The target is phosphoribosyl-AMP cyclohydrolase: MISVDFSKGLVPTIILDDQNGDVLMLAYMNEESYQKTLETGYTWFFSRSRNELWNKGATSGHTQKVKQIWTDCDNDTLLIRVTQIGPACHTGKKSCFFNLIKEDF

The starting binder is: MKEMLKEIMEQLKERLEKLKEYVEEQLKKDPDSEETKRLKAYYEEEKENFEDSEPDMEEYLERS

Predicted complex (target, then binder):
């Protein structure tokens, strides 16, 4: 298993929409938020200014279900492909237009 | 990687500004609808996250 390097500080994390490849956001993880992301299957980040973990979409409903996680050659940047879930997606109808065939590349 | 992250951040800033304009338009048209309230909440969340992340980008860029 490839280890992500948190020893130099927070890890920039790029979030991509798995359906269309759009960049949805850029945020930062510490080791604890990264482990929370792995455990829950939804993206968690760390806010240095608030000194707390946060779960994307908890207020707005636009949560991010993890599909794939990638790191760079130095293991100090993350790229995560997600399905963005919002109020429309939570109805269950056509939130995932195509069924997942394969996710572990 | 640093240049790509900077470019992404600029694109996200542009999108945040466009979202703000759209929210302001919806607030004029239909200020009390559930859709407008959700849209405003989404914008506020994106704005807060973007602003919170700016010092973290600066710190990352300073790493050798």
């Amino acid at each position: 298993m490839i280890s992500v390097d948190f020893s130099k500080g927070l890890v920039p994390t790029i979030i991509l929409d798995d359906q269309n490849g759009d960049v949805l956001m850029l945020a930062y993880m510490n080791e604890e938020s990264y482990q929370k992301t792995l455990e829950t299957g939804y993206t968690w980040f760390f806010s240095r200014s608030r000194n707390e973990l946060w779960n994307k979409g908890a207020t707005s409903g636009h949560t991010q279900k993890v599909k794939q996680i990638w790191t760079d050659c130095d293991n100090d940047t993350l790229l995560i492909r997600v399905t963005q879930i919002g109020p429309a997606c939570h109805t269950g109808k056509k939130s995932c237009f195509f069924n997942l065939i394969k996710e572990d590349f | 990687m640093k240049e790509m992250l900077k470019e992404i951040m600029e694109q996200l800033k542009e999108r945040l500004e466009k979202l703000k304009e759209y929210v302001e338009e919806q607030l004029k048209k239909d200020p009390d609808s559930e859709e407008t309230k959700r849209l405003k909440a989404y914008y506020e969340e994106e704005k807060e996250n973007f602003e919170d992340s700016e010092p973290d980008m600066e710190e990352y860029l300073e790493r050798s």

Every structure and every effect on binding described here comes from computational prediction, not measurement.

Round 1. Replacing three binder residues, with E48F, N49K and Y60I, would impair recognition of the target. True?

Prediction: True, severely, so the starting design remains the incumbent, the best so far. In it, E48 forms a salt bridge with target R50, N49 rests on target W54, and Y60 touches target P12 and hydrogen-bonds to T77. The variant cannot be placed reliably on the target, and no single replacement can be blamed.

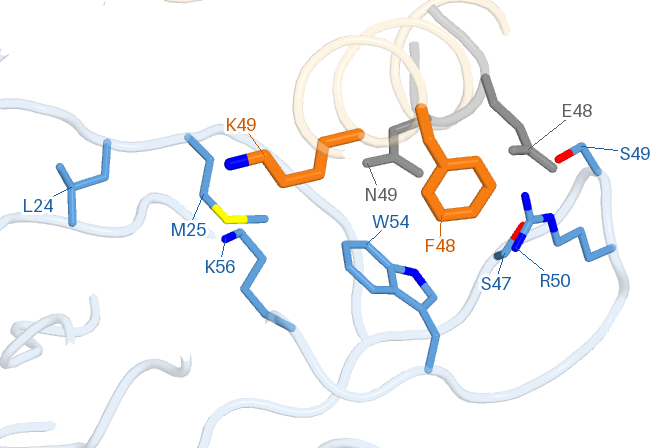
N49K and E48F near target R50 and W54, with old side chains gray, new ones orange and target residues blue. The close-ups each come from a single predicted structure, whose polar contacts are dashed; the discussion ignores those that don't recur across predictions.

Round 2. If we swap in L12W, does the binder hold onto the target any differently?

Prediction: Yes, its hold weakens, and the incumbent stays. L12, in the binder's first helix, lies against target M25 and L26. Tryptophan leaves no dependable pose, perhaps because its rigid double ring is too bulky for this spot.

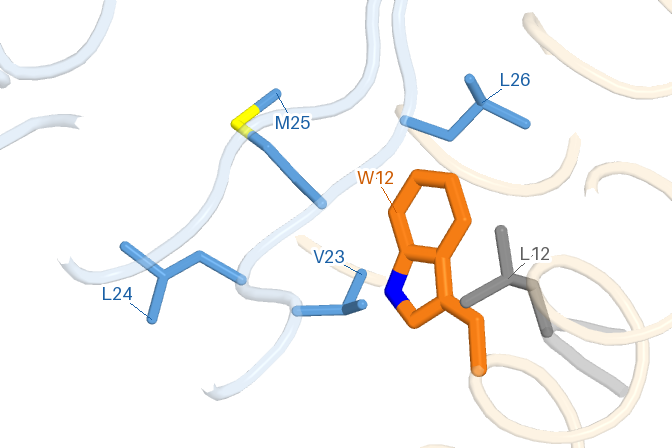
L12W beside target M25 and L26.

Round 3. If a variant with L5H, A41G and E46K were made, would it lose grip on the target?

Prediction: Yes, its grip would loosen greatly, so it is discarded. Binder L5 nestles among target P12, I14 and L26, E46 pairs with target K56, and A41 has no steady partner. The variant's placement is uncertain. A polar ring on a greasy patch, a helix-loosening glycine and repulsion between lysines could each contribute.

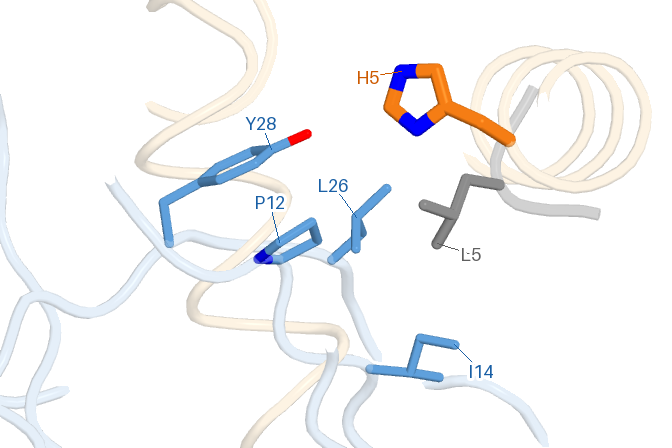
L5H laid onto the incumbent's pose, near target P12, I14 and L26.

Round 4. Do I8Q, A41Q and D56Y together weaken binding?

Prediction: Yes, by a wide margin, and none is kept. Binder I8 covers target I14 and L26, while D56 leans on target Y28 and forms a salt bridge with R48. Giving up a nonpolar contact and a charge pair seems costly, but with no trustworthy pose, even the replacement of the unengaged A41 cannot be cleared.

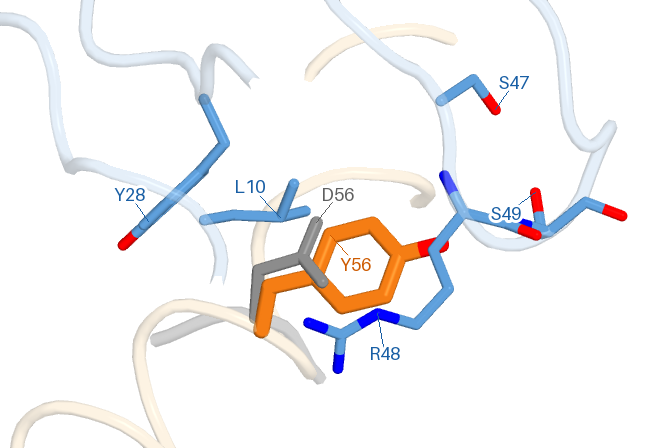
D56Y laid onto the incumbent's pose, near target Y28 and R48.

Round 5. Frankly, are Q11M, L12M and M57L bad news for binding?

Prediction: No, good news: binding rises, and this becomes the incumbent. Binder M11 reaches target V23, where glutamine had no steady contact. M12 still meets target M25 and L26, and L57 keeps the backbone hydrogen bond to target Y28. The pose shifts: binder I8 gains target V23, M9 and N49 engage target L26, and M1 leaves target D72. Fuller coverage of this nonpolar stretch plausibly explains the gain.

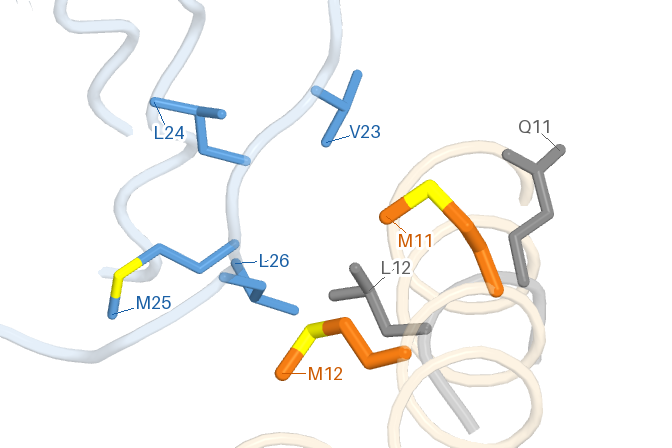
L12M and Q11M along target V23, L24, M25 and L26.

Round 6. Had R15M been chosen, would the binder hold the target more firmly?

Prediction: No, about as firmly as before, so R15 stays. This first-helix arginine hydrogen-bonds to the backbone of target V23. Methionine touches target I101 instead, while binder E45 loses its hydrogen bond to target S60. The new nonpolar contact may offset the losses.

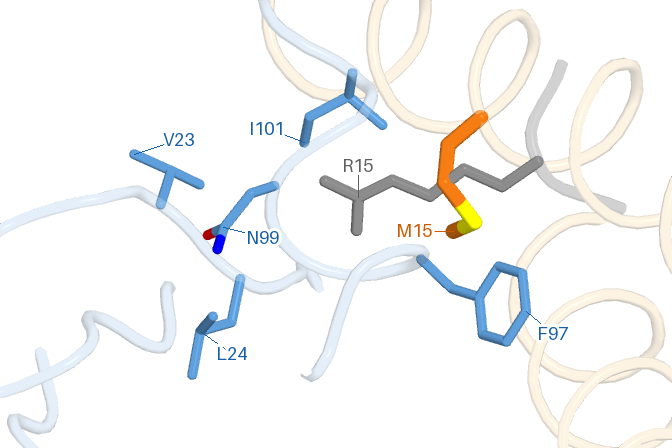
R15M near target V23, L24 and I101.

Round 7. D52A would impair recognition of the target. True?

Prediction: True, recognition would suffer, and D52 is retained. From the binder's second helix, it hydrogen-bonds to target S47 and S49, which alanine only grazes. The pose shifts, and binder E45 loses its salt bridge to target K56. A carboxylate accepting bonds from two serines probably helps set the helix in place.

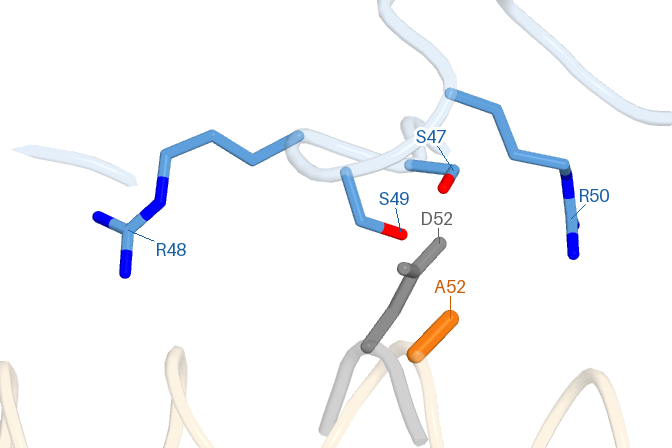
D52A beside target S47, S49 and R50.

Round 8. If we swap in M9L, M12I and D52Y, does the binder hold on any differently?

Prediction: Yes, it holds far less well, and the incumbent stands. Binder M9 and M12 both lie on target L26, and D52 bonds to the target's serine pair. No reliable complex emerges. Losing the aspartate is a likely cause, given round 7, though the branched replacements may also fit poorly.

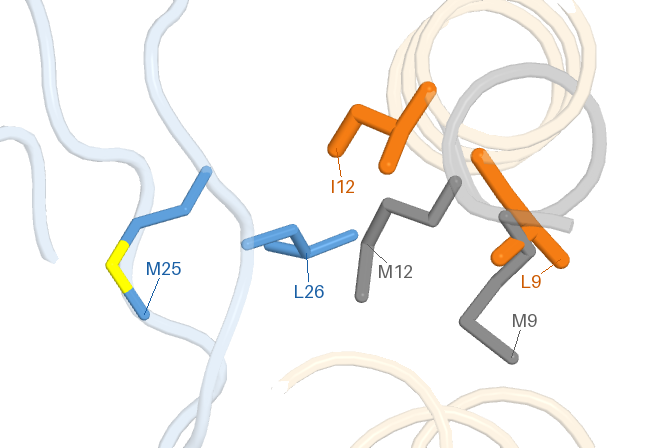
M12I and M9L beside target M25 and L26.

Round 9. If the M12Q variant were made, would it lose grip?

Prediction: No, its grip stays about the same, and M12 carries on. Glutamine preserves the contacts with target M25 and L26 and adds a hydrogen bond to the L26 backbone, although binder M9 slips off that leucine. Glutamine resembles methionine in length and flexibility, suggesting that shape matters more here than greasiness.

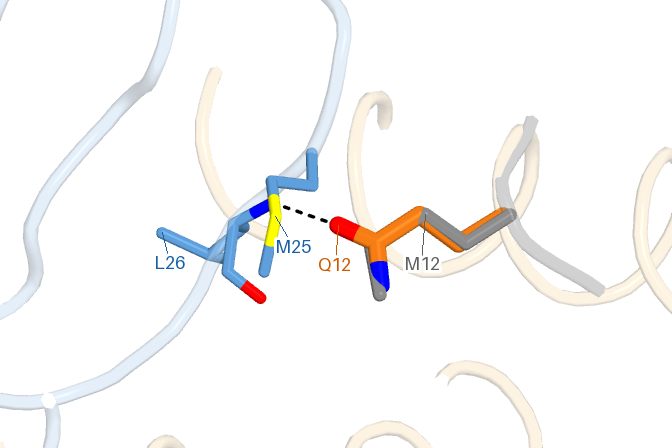
M12Q next to target M25 and L26.

Round 10. Does combining E45Q, D56P and L57V weaken binding?

Prediction: Yes, drastically, and all three are dropped. Binder E45 lies against target W54, pairs with K56 and hydrogen-bonds to G57 and S60, while binder D56 and L57 engage target Y28. The variant has no credible pose. It removes two salt-bridging acids, and proline may also disrupt the second helix.

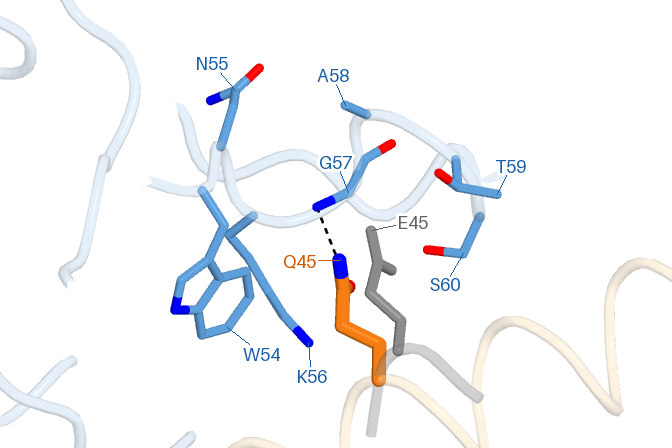
E45Q among target W54, K56, G57 and S60.

Round 11. Honestly, are E45N, E48K and Y60H bad news for binding?

Prediction: Yes, binding suffers badly, leaving the incumbent in place. The binder's E45 and E48 pair with target K56 and R50, and Y60 sits against target P12, D76 and T77. The new contacts cannot be read with confidence, but neutralizing one acid and reversing another probably suits these basic partners poorly.

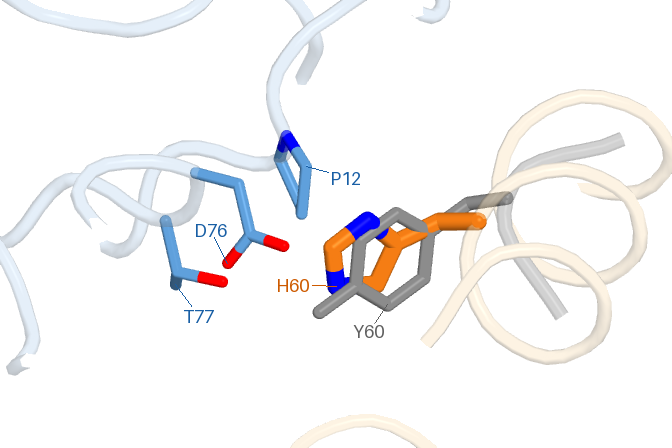
Y60H near target P12, D76 and T77.

Round 12. Had L5K, E46D and D56G been chosen, would the binder hold on more firmly?

Prediction: No, less firmly, so they are set aside. Binder K5 keeps target P12 and hydrogen-bonds to T77, but abandons I14 and L26. D46 preserves the salt bridge to target K56, whereas G56 scarcely reaches target Y28 and R48. The losses at positions 5 and 56 look the likelier culprits.

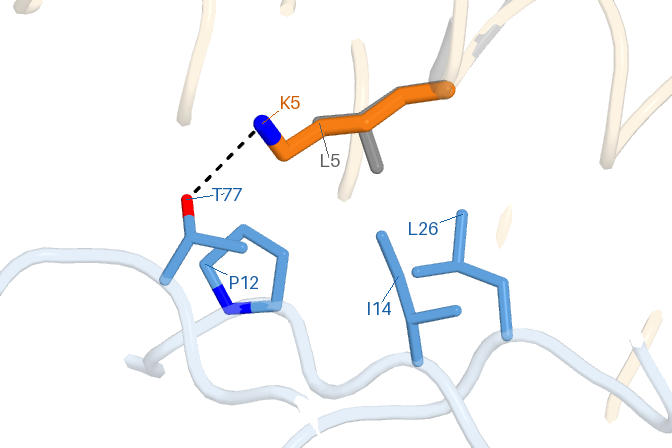
L5K among target P12, I14, L26 and T77.

Round 13. S53W, D56Y and R63Y would impair recognition. True?

Prediction: True, and heavily; the incumbent is unchanged. Binder S53 and D56 touch target Y28, and R63 hydrogen-bonds to the backbone of target K8 and L10. With three large aromatics in their place, the binder finds no convincing position, possibly through crowding and lost polar bonds.

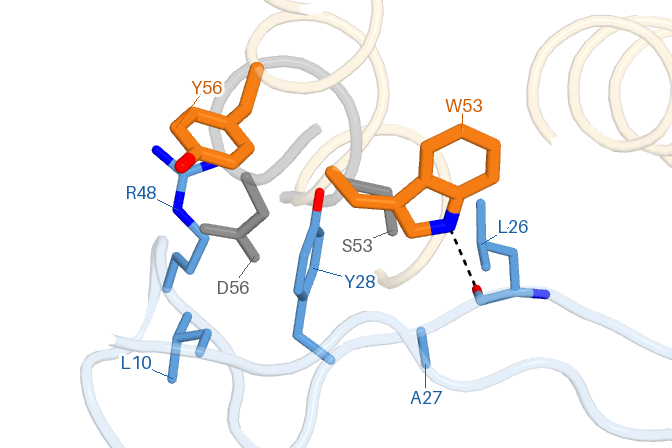
S53W and D56Y near target Y28 and R48.

Round 14. If we swap in N49W, does the binder's hold change?

Prediction: Yes, it weakens, so N49 remains. The asparagine hydrogen-bonds to the backbone of target L26 and touches W54. Tryptophan spreads over target M25, A27, F45 and W54, but that hydrogen bond goes, the pose shifts, and binder E45 parts from target K56. The extra bulk seems to cost more than it gains.

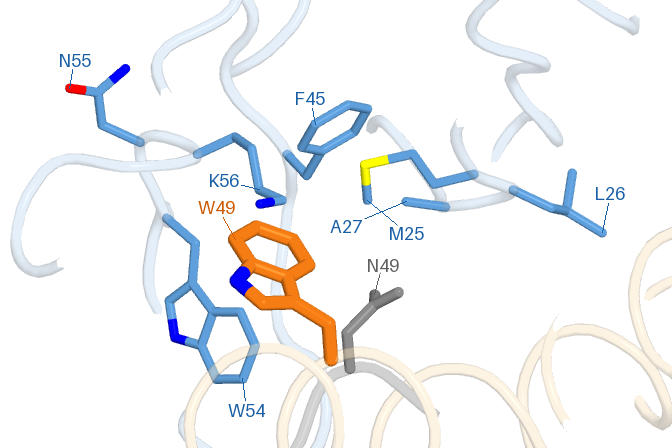
N49W among target M25, A27, F45 and W54.

Round 15. If the Y42L variant were made, would it lose grip on the target?

Prediction: No, its grip would tighten, making it the incumbent. Leucine in the second helix meets target S60 and H62, as tyrosine did. Binder E48 and D52 gain contacts with target S49, while E45 loses its hydrogen bond to target S60. A smaller side chain may let the helix settle better, though the local contacts do not explain the gain.

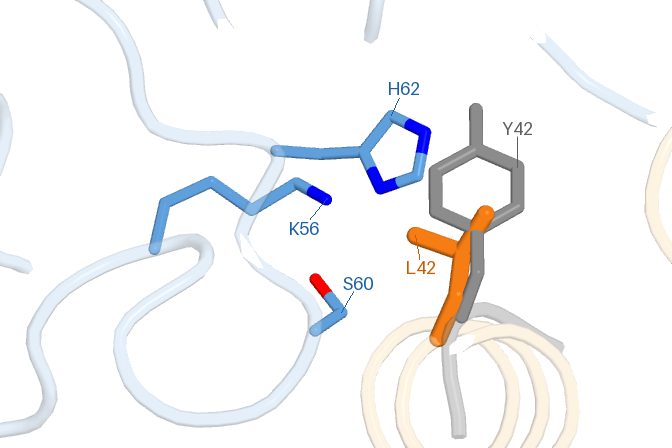
Y42L beside target S60 and H62.

Round 16. Does M12L weaken binding?

Prediction: Yes, it does, and methionine stays. Leucine still touches target M25 and L26, but binder I8 loses target V23, and E48 loses its bond to target S49. This reversal isolates one part of round 5 and supports a contribution from M12. With the glutamine and tryptophan results, it points to a preference for a slender, flexible chain.

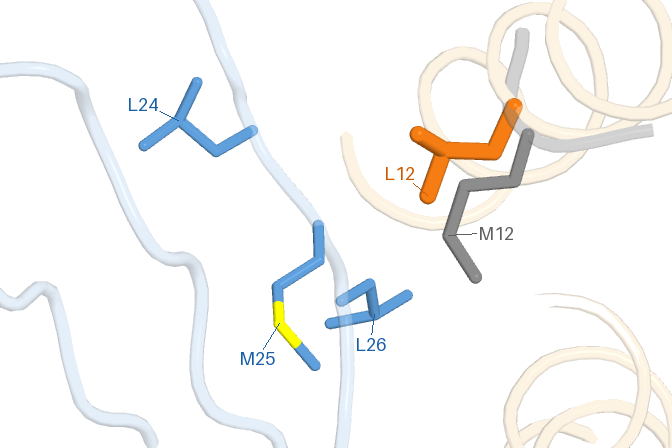
M12L near target L24, M25 and L26.

Round 17. Plainly put, are E7R, E35Y and E48D bad news for binding?

Prediction: No, good news: binding rises, and all three enter the incumbent. Binder position 7 has no steady contact before or after. E35 only brushes target C89 and H90, and Y35 has no lasting partner. The shorter D48 gives up the salt bridge to target R50 and the hydrogen bond to S49. These contacts leave the improvement unexplained.

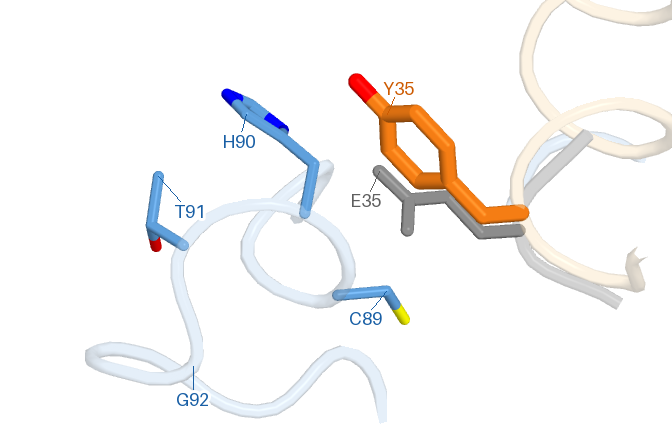
E35Y near target C89 and H90.

Round 18. Had E17K, S53N and Y60W been chosen, would the binder hold on more firmly?

Prediction: No, less firmly, and none carries forward. Binder position 17 stays clear of the target. N53 trades contact with target Y28 for a hydrogen bond to the L26 backbone. W60 keeps target P12 and D76, now bonding to the latter's backbone, but loses T77. Either enlargement could disturb the fit, and binder M4 also leaves target I14.

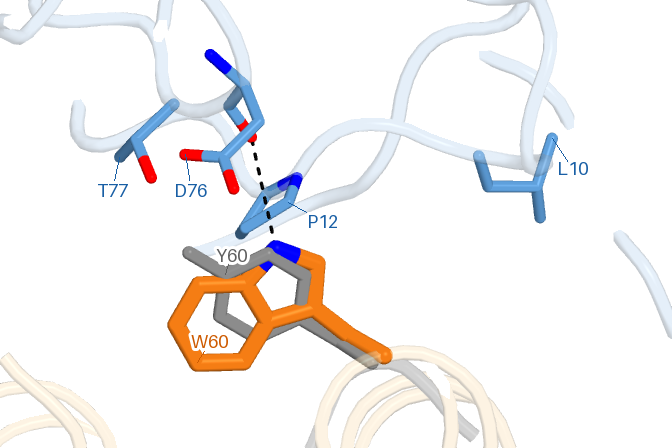
Y60W beside target P12, D76 and T77.

Round 19. Y35F, D56A and Y60F would impair recognition of the target. True?

Prediction: True, recognition would be impaired, so the incumbent stays. Binder position 35 remains unengaged. A56 still touches target Y28 but cannot pair with R48, and F60 keeps tyrosine's neighbors without its hydrogen bond to target D76. Either missing polar link could account for the decline.

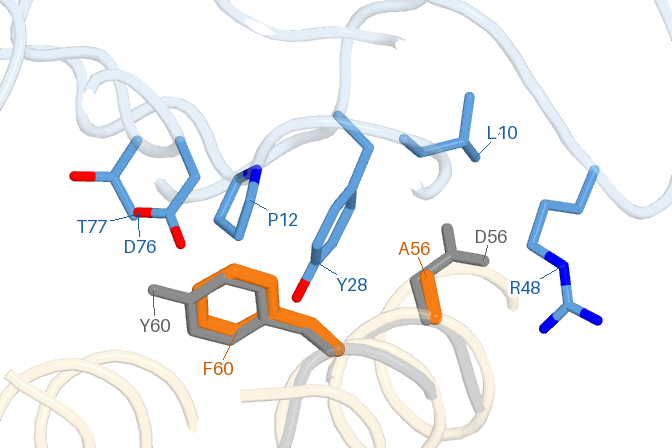
Y60F and D56A near target P12, Y28, R48 and D76.

The best design overall comes from round 17. It carries E7R, Q11M, L12M, E35Y, Y42L, E48D and M57L, has a confidently modelled interface, and is predicted to bind far better than the start.

Its sequence is: MKEMLKRIMEMMKERLEKLKEYVEEQLKKDPDSEYTKRLKALYEEEKDNFEDSEPDLEEYLERS

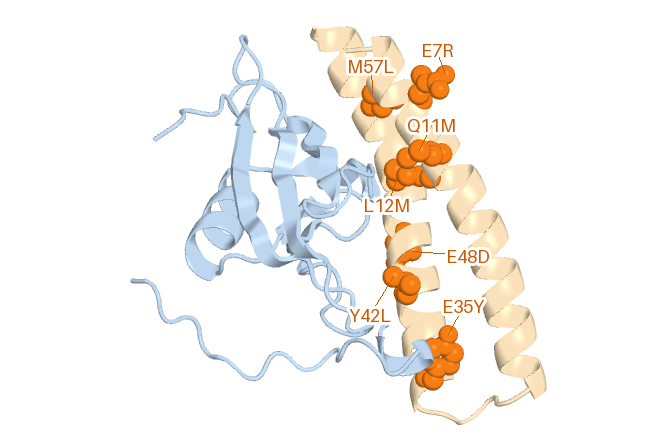
The whole final complex, with the target pale blue, the binder pale orange and side chains that differ from the start as orange spheres.

What does this target want from a binder? On the first helix, the predictions favor a nonpolar face, with L5, I8, M9, M11 and M12 covering target P12, I14, V23, M25 and L26. Position 12 does best with flexible methionine or glutamine, and worse with leucine or tryptophan.

On the second helix, they favor leucine over tyrosine at 42, a compact N49 bonded to the backbone of target L26, and D52 bonded to target S47 and S49. They also favor keeping E45 against target K56, D56 against target R48, and Y60 against target P12 and D76, although these three are tested only in combinations. The salt bridge from binder position 48 appears dispensable.

The changes to avoid, by these predictions, are tryptophan at 12 or 49 and loss of the aspartate at 52. Less certainly, they include polar residues at 5 and 8, larger ones at 53, and removing or reversing the negative charges facing target K56 and R48.